Q: The target is a DUF6974 domain-containing protein from Pseudomonadota, possibly just one domain of it: MSQLINYTTVAFTNEFVMNDFIKHCDDTSKVWGPAMKKRGLTRWVLTRIWNKGETFKVGILFEYDSKEAFEANMQYLAESFSNLPKTKELMMMAKVEGNRGITVLEV

The starting binder is a nanobody: QVQLVESGGGLVQAGDSLRLSCAASGRTSSIAITAWFRQAPGKEREFVAAILRSEGSRYYADSVRGRFTISKDNAKNTVNLRMNSLKSEDTAIYYCAALVPTGLSDDLSFDPTKYWGQGTQVTVSS

Computed backbone of the complex, before any changes:
């Protein structure tokens, strides 16, 4: 049912920064979680990536109903979560690789 | 436009303490993160400690955790690194860095502008 999937990796300089980012997401999720779902987010998953050696990485999966849902959520995040000083500070200590795919095959 | 000046380096004995200071000038209100890095001869520059502006969160490399303390004096626009229980492996040039946020990029990343000081030598003899 998801038409657009954003799969993002975030690599941090050390484990404590990574853990604080995870906690920051959890601490704020009661606000942005429902707000994003109202705008067509269908699934959000944060994982610790464990098979890439000595790096401290998380993977974040965002699933959306449509491209319109993705666009609405991008605007929401830019005005909210991404605008928080703590979000900016933690993300400045990270390398981000974002990918946006349109579903072409699902089993 | 941020300028950084480190001070407090020197020659000490193993087990001694030192206090490094990083004085910032210019557009210091734009600094989101102040950090210390170090570079030993023949090695790459490595992270030591950082302090964040908004909530004062502090992060340390594993090799210095429990021995080093980063702190901030807002009145003096300085960030200090108190180094206790120094070891010979702490010998390095210590650099202060200031990270200034840029605008959010299209891929949701924040690429900071980084400013570096000139470095201060710390030498720990056995």
């Amino acid at each position: 049912m998801s038409q657009l999937i954003n799969y993002t990796t975030v690599a941090f300089t050390n484990e404590f920064v990574m853990n604080d980012f995870i906690k920051h997401c959890d601490d704020t999720s009661k606000v942005w979680g429902p707000a994003m779902k109202k705008r067509g987010l269908t699934r959000w998953v944060l994982t610790r990536i464990w098979n890439k050696g000595e790096t401290f990485k998380v993977g974040i999966l965002f699933e959306y109903d449509s491209k319109e849902a993705f666009e609405a959520n991008m605007q929401y995040l830019a005005e909210s979560f991404s605008n928080l000083p703590k979000t900016k500070e933690l993300m400045m200590m990270a390398k981000v690789e974002g990918n946006r795919g349109i579903t072409v095959l699902e089993v | 436009q941020v300028q950084l000046v480190e001070s407090g380096g020197g020659l000490v004995q193993a087990g001694d303490s030192l206090r490094l200071s990083c004085a910032a000038s210019g557009r210091t209100s734009s600094i989101a993160i102040t950090a210390w890095f170090r570079q030993a001869p023949g090695k790459e520059r490595e992270f030591v400690a950082a302090i964040l502006r908004s909530e004062g969160s502090r992060y340390y490399a594993d090799s210095v955790r429990g021995r080093f303390t980063i702190s901030k004096d807002n009145a003096k626009n300085t960030v200090n690194l108190r180094m206790n229980s120094l070891k010979s492996e702490d010998t390095a040039i210590y650099y202060c860095a200031a990270l200034v946020p840029t605008g959010l990029s299209d891929d949701l990343s924040f690429d900071p502008t980084k400013y570096w000081g000139q470095g201060t030598q710390v030498t720990v003899s056995s």

Where do they meet?

A: The target offers a largely helical surface, including Phe16, Val17, Asp20 and the stretch from Met74 to Met93, beside a strand running from Val96 to Arg100. All three nanobody CDR loops reach this site. The structures and binding outcomes here are all predicted, and none is measured. Numbering is sequential along each chain, not by an antibody scheme. Substitutions are always in the binder, and each variant is compared with the template, the best design so far.

Q: Ile33 in CDR1 packs against the target's Glu89, Met92 and Met93. What does I33D do?

A: Predicted binding is sharply reduced, and the model finds no convincing pose. Aspartate probably suffers both from lying against greasy methionines and from approaching a negative glutamate.

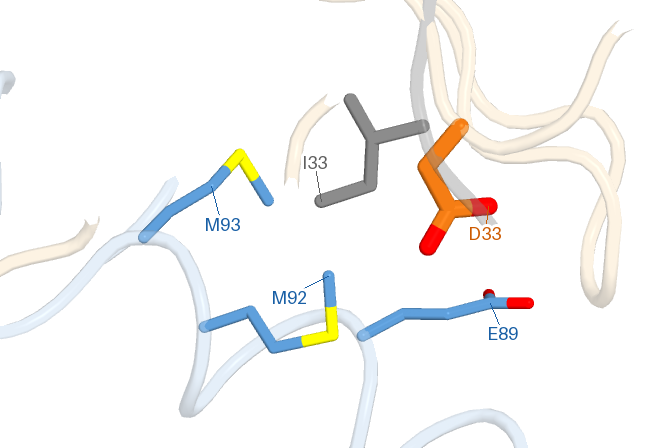
Close-up of I33D laid onto the template's pose near target Glu89, Met92 and Met93, with the old side chain gray, the new one orange and target residues blue. Dashes in these pictures mark polar contacts in a single prediction; the text goes by what most predictions agree on, which may be fewer bonds.

Q: What about I33E/S109Y, which changes the same isoleucine along with CDR3's Ser109, resting on target Val96?

A: It ranks far worse, with no reliable placement. Glutamate plausibly shares aspartate's problems, though the bulky tyrosine could also contribute.

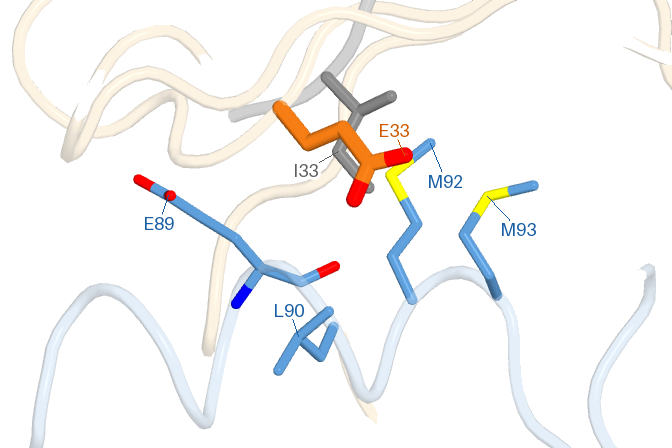
I33E with target Glu89, Leu90, Met92 and Met93.

Q: Ala32 in CDR1 sits against target Met92, and Arg53 in CDR2 grazes target Glu89. How does A32L/R53L fare?

A: This variant is much less likely to bind, by the model, and its pose is uncertain. Leucine may be too large at 32, or losing the positive charge near Glu89 may matter. The pair cannot separate these explanations.

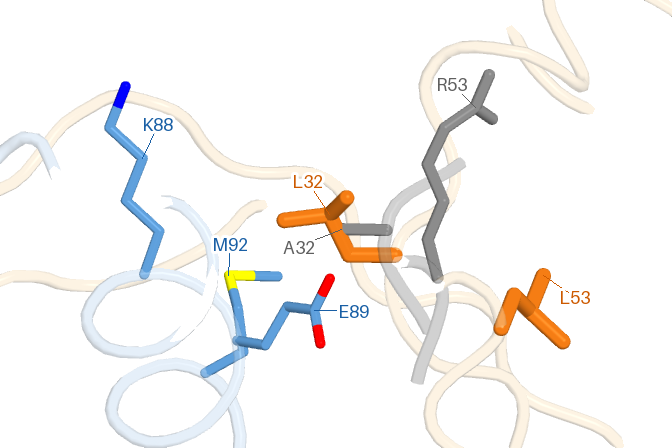
A32L/R53L with target Lys88, Glu89 and Met92.

Q: R53K/P112V changes that arginine together with Pro112, a CDR3 residue lying against target Met92. What happens?

A: Predicted binding is improved, and this becomes the template. Lys53 still only brushes Glu89, Val112 keeps the Met92 contact, and the binder's Glu55 now packs against target Lys86 as well as forming a salt bridge with it. Both substitutions preserve the local chemistry, one positive and one nonpolar, and the contacts don't reveal which helps.

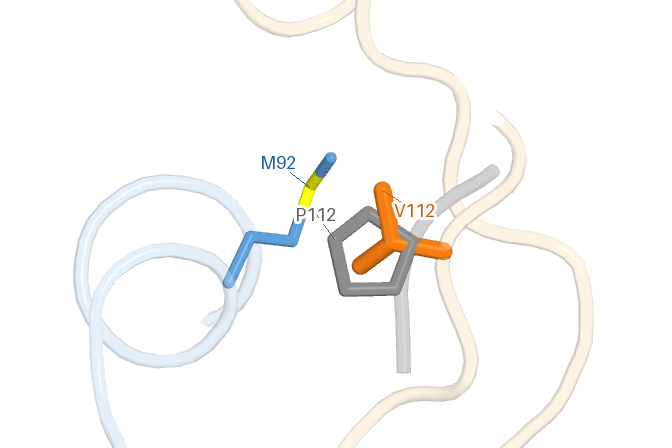
P112V beside target Met92.

Q: With Lys53 just reaching target Glu89 and Ser109 on target Val96, what comes of K53D/S109L?

A: It is expected to reduce affinity greatly. Asp53 makes a backbone hydrogen bond to Glu89 but brings a negative charge close to it. Leu109 finds no stable contact, and the binder's Glu55 stops packing against target Lys86. Repulsion and a poorly fitting leucine are both plausible causes.

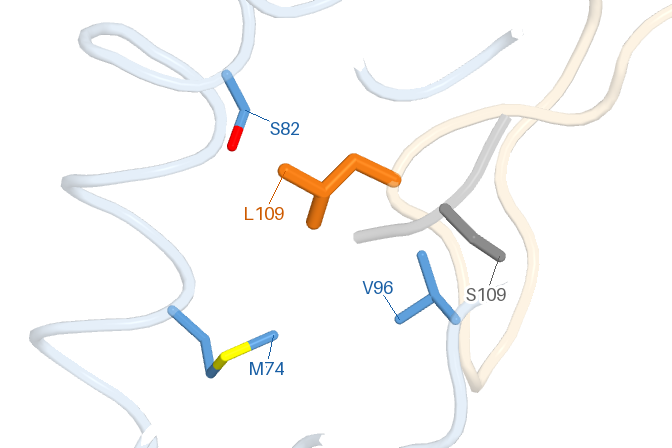
S109L with target Met74, Ser82 and Val96.

Q: How does S109R/V112F compare, replacing the CDR3 residues that meet target Val96 and Met92?

A: It ranks worse. Arg109 hardly reaches Val96, while Phe112 stays on Met92. The binder's Leu99 and Phe110 gain packing against target Met92 and Ser82, respectively, so extra contacts do not guarantee a better prediction. One or both larger side chains may fit the loop poorly.

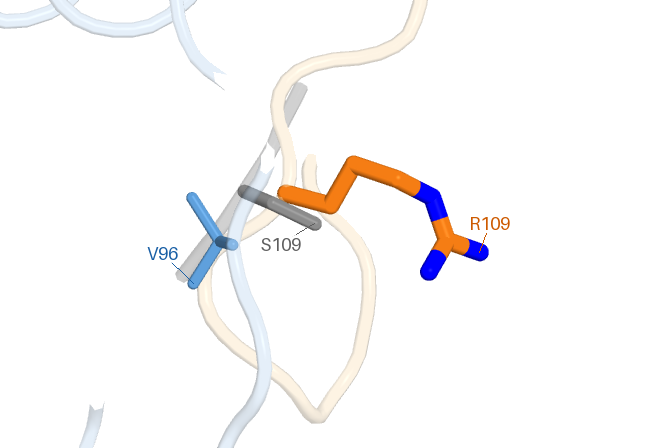
S109R beside target Val96.

Q: In CDR3, Pro101 touches target Met92, and Leu108 nestles against target Met74, Leu77 and Ala78. What is the effect of P101H/L108V?

A: Predicted binding is heavily reduced. His101 still meets Met92, but Val108 leaves the helical patch for target Val96. The binder's Ser109 loses Val96, and its Leu52 loses target Met93. Valine may be too short to fill leucine's hydrophobic seat, and removing the proline could also reshape the loop.

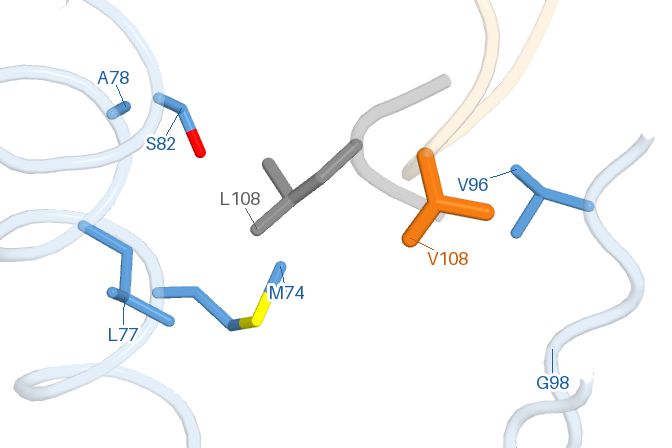
L108V with target Met74, Leu77, Ala78, Ser82, Val96 and Gly98.

Q: Tyr59 in CDR2 lies against target Phe16, Val17, Asp20 and Met93, and hydrogen-bonds to Asp20. What about Y59L/V112F, which also changes the valine on target Met92?

A: The model rates it far less likely to bind and cannot place it with confidence. Leucine lacks both tyrosine's broad ring and its hydroxyl. Phe112 was compatible with a bound pose in S109R/V112F, which casts suspicion on Y59L without isolating it.

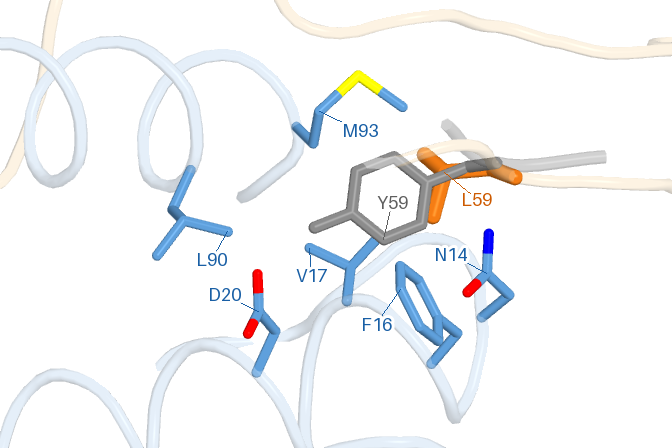
Y59L with target Asn14, Phe16, Val17, Asp20, Leu90 and Met93.

Q: L99H/P101S alters CDR3 where Leu99 skims target Met92 and Pro101 presses against it. How does it rank?

A: Far worse, and no dependable pose emerges. Both replacements are more polar, which probably suits the methionine poorly, and either could disturb the loop's shape.

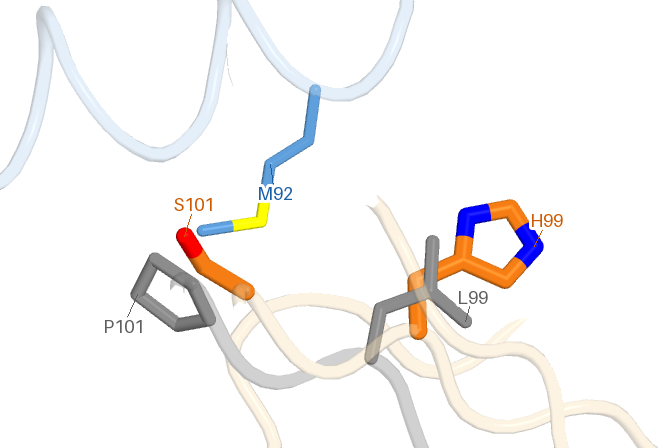
L99H/P101S around target Met92.

Q: And Y59F/L99I, changing the tyrosine bonded to target Asp20 and the leucine at the edge of target Met92?

A: A large reduction in affinity is expected, with no clear docking arrangement. Phenylalanine keeps the ring but cannot make the hydrogen bond, while isoleucine branches closer to the backbone than leucine. Either small difference could be responsible.

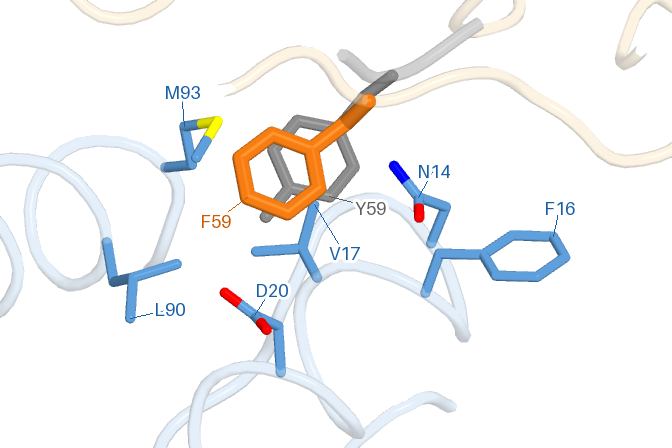
Y59F with target Asn14, Phe16, Val17, Asp20, Leu90 and Met93.

Q: Asp107 in CDR3 forms a salt bridge with target Arg100. What does I33K/D107N do, given that Ile33 lies on target Glu89, Met92 and Met93?

A: Predicted binding is severely reduced, and the pose is unresolved. Asparagine gives up the charge needed for the salt bridge. Lysine might seem a match for Glu89, but it also puts a charge beside the methionines, so both substitutions are suspects.

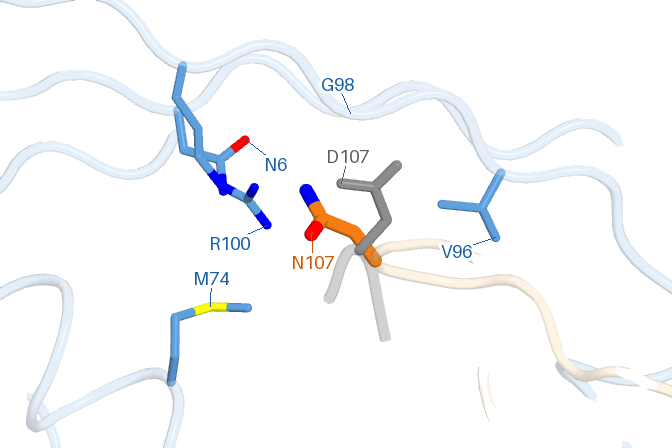
D107N laid onto the template's pose, with target Asn6, Met74, Val96, Gly98 and Arg100.

Q: Phe110 in CDR3 packs against target Lys88 and Met91, and Val112 against target Met92. How does F110L/V112I turn out?

A: It is less likely to bind, by the model. Leu110 keeps Lys88 but trades Met91 for Met92, where Ile112 also sits. The binder's Leu104 and Ser109 lose target Ala78 and Val96, respectively. The aromatic ring may help seat the whole loop, though the isoleucine's share is unknown.

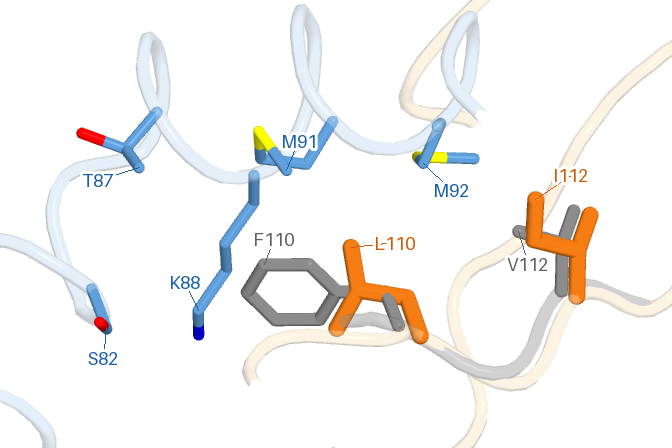
F110L/V112I with target Ser82, Thr87, Lys88, Met91 and Met92.

Q: Leu99 makes only glancing contact with target Met92. What does L99A do alone?

A: It ranks far worse, leaving the model without a trustworthy pose. So light a contact doesn't explain so large a loss. Leucine may instead support the conformation of CDR3, which would also fit the results for the variants carrying His99 or Ile99.

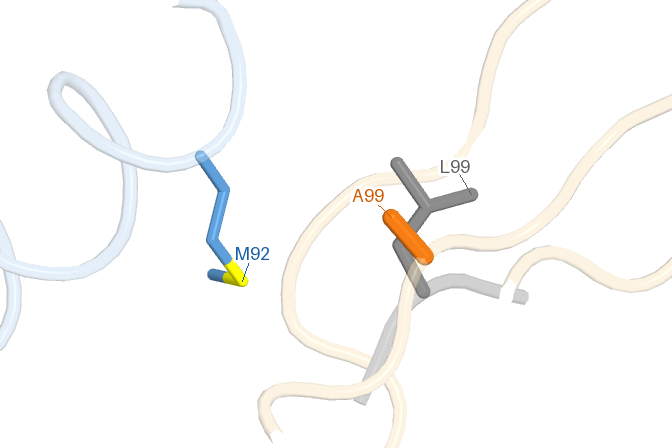
L99A beside target Met92.

Q: What about S109G, which removes the side chain resting on target Val96?

A: It is expected to enhance affinity, and it is carried forward in the template. Gly109 scarcely touches Val96, but the binder's Asp107 now packs against target Gly98 and hydrogen-bonds to its backbone. The backbone of the binder's Tyr60 also gains a hydrogen bond to target Asn14. Glycine's small size and flexibility probably let CDR3 settle against the strand, consistent with the poorer rankings of the paired variants with bulky residues here.

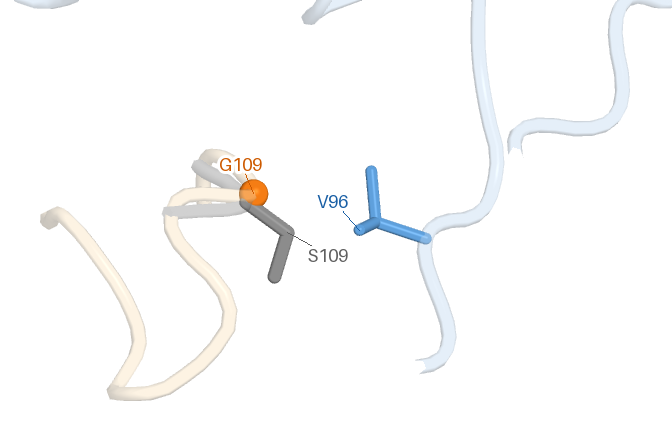
S109G beside target Val96.

Q: Thr34 in CDR1 has no lasting target contact, while Glu55 in CDR2 packs against target Lys86 and forms a salt bridge with it. What follows from T34S/E55D?

A: This pair ranks better and becomes the template. Ser34 stays off the target, and Asp55 keeps both interactions with Lys86, despite lying near the like charge of target Glu89. The binder's Leu52 shifts from target Met93 to Lys86, its Ser54 packs against target Pro85, and its Ser57 hydrogen-bonds to Lys86. The shorter acid may draw CDR2 closer to the helix, but an indirect effect of Ser34 is possible.

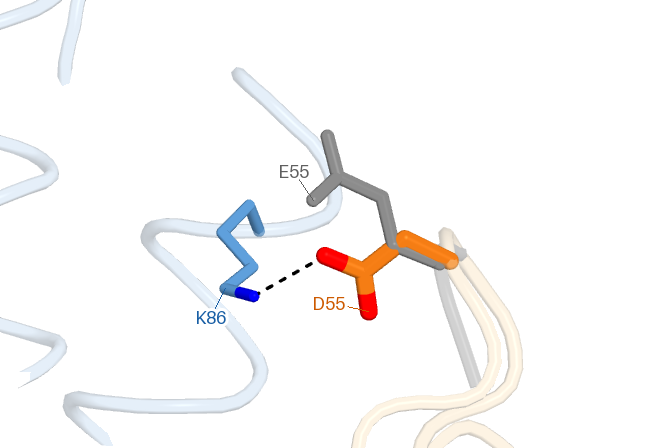
E55D beside target Lys86.

Q: Asp55 now holds that salt bridge to target Lys86. What does D55Y do?

A: Predicted binding is reduced. Tyrosine still lies against Lys86, but the salt bridge disappears, along with the new contacts of the binder's Leu52, Ser54 and Ser57. The binder's Phe110 gains target Met92, evidently too little compensation. Pairing with Lys86 seems to matter more than avoiding Glu89.

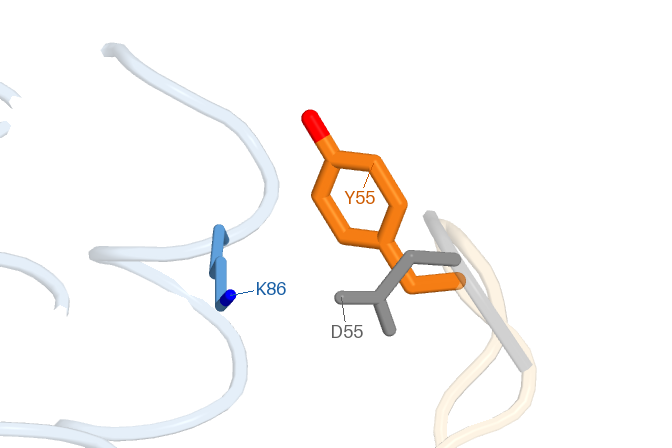
D55Y beside target Lys86.

Q: Y59W/L99F replaces the tyrosine spanning target Phe16, Val17, Asp20 and Met93, and the leucine grazing target Met92. What is predicted?

A: It is much less likely to bind, by the model. Trp59 retains Val17, Met93 and a hydrogen bond to Asp20, and adds target Leu90, but loses Phe16. Phe99 meets Met93, and the binder's Tyr60 loses its bond to target Asn14. The larger rings may displace the binder, though position 99 is sensitive enough that tryptophan cannot be singled out.

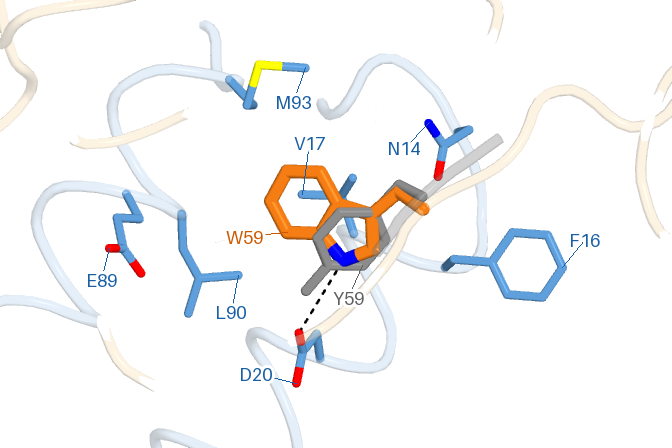
Y59W with target Asn14, Phe16, Val17, Asp20, Glu89, Leu90 and Met93.

Q: In CDR2, Leu52 touches target Lys86 and Glu89, while Ser54 touches target Pro85 and hydrogen-bonds to Glu89 through both backbone and side chain. How does L52F/S54T do?

A: Predicted binding is essentially unchanged, so the template stays. Phe52 extends to target Leu90 and Met93, and Thr54 preserves the hydrogen bonds while adding packing against Glu89. The binder's Phe47 gains Met93 as its Tyr59 loses it, so gains and losses may cancel.

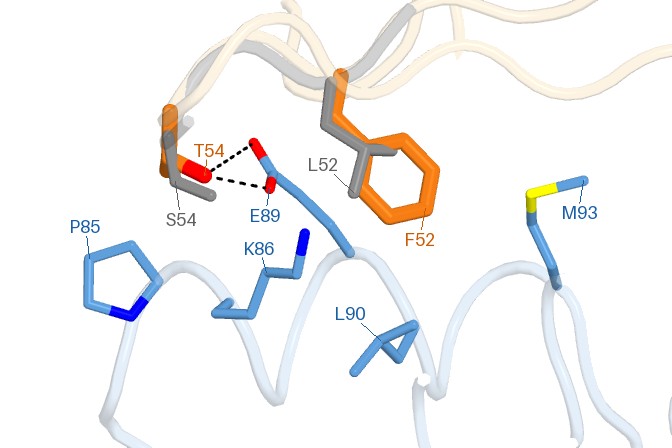
L52F/S54T with target Pro85, Lys86, Glu89, Leu90 and Met93.

Q: What does I33V do to the residue that meets target Glu89, Met92 and Met93?

A: It is expected to reduce affinity. Valine keeps Glu89 and Met93 but no longer reaches Met92. The binder's Leu52 swaps target Lys86 for Met93, and its Leu104 loses target Ser82. The loss is milder than in the variants with a charge at 33, suggesting that nonpolar character matters and that isoleucine's extra carbon completes the fit.

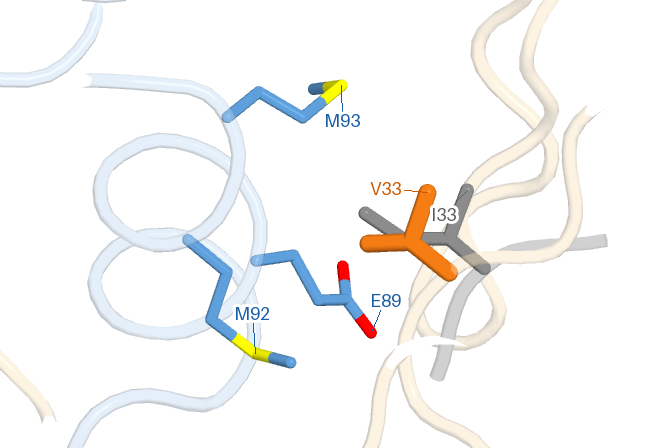
I33V with target Glu89, Met92 and Met93.

Q: Which design is best overall?

A: The one carrying T34S/R53K/E55D/S109G/P112V, which ranks far better than the start and has a confidently predicted interface: QVQLVESGGGLVQAGDSLRLSCAASGRTSSIAISAWFRQAPGKEREFVAAILKSDGSRYYADSVRGRFTISKDNAKNTVNLRMNSLKSEDTAIYYCAALVPTGLSDDLGFDVTKYWGQGTQVTVSS

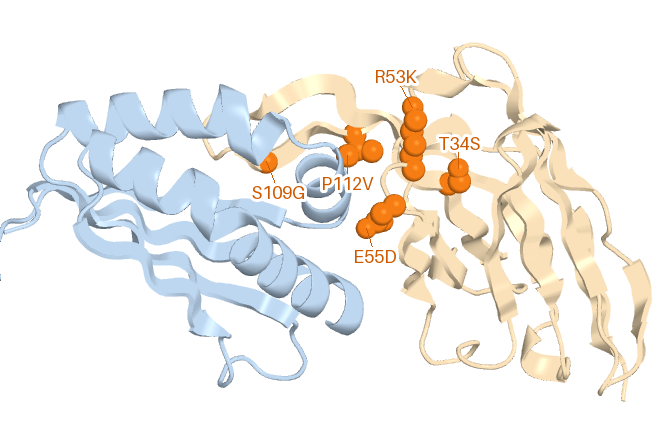
The final complex, with the target pale blue, the binder pale orange and side chains that differ from the start as orange spheres.

Q: What does this target want from a binder?

A: The predictions favor close-fitting nonpolar side chains around the target's Met92 and Met93, supplied by the binder's Ala32, Ile33, Pro101 and Val112. They also favor keeping Leu99, probably for loop support. Binder Leu108 covers target Met74, Leu77 and Ala78, Phe110 covers target Lys88 and Met91, and Tyr59 offers a ring to target Phe16 and Val17 and a hydroxyl to Asp20. The evidence for several of these comes only from paired substitutions.

Around that core, the model prefers an acid at binder position 55 for target Lys86, and its best design keeps Asp107 for target Arg100 and a hydroxyl at 54 for target Glu89. Glycine is favored at 109, while 52 and 54 tolerate somewhat larger residues. The predictions argue against charge or a shorter side chain at 33, replacing Leu99 and losing the acid at 55. More tentatively, they discourage bulk at 109, an acid at 53 and replacing Tyr59.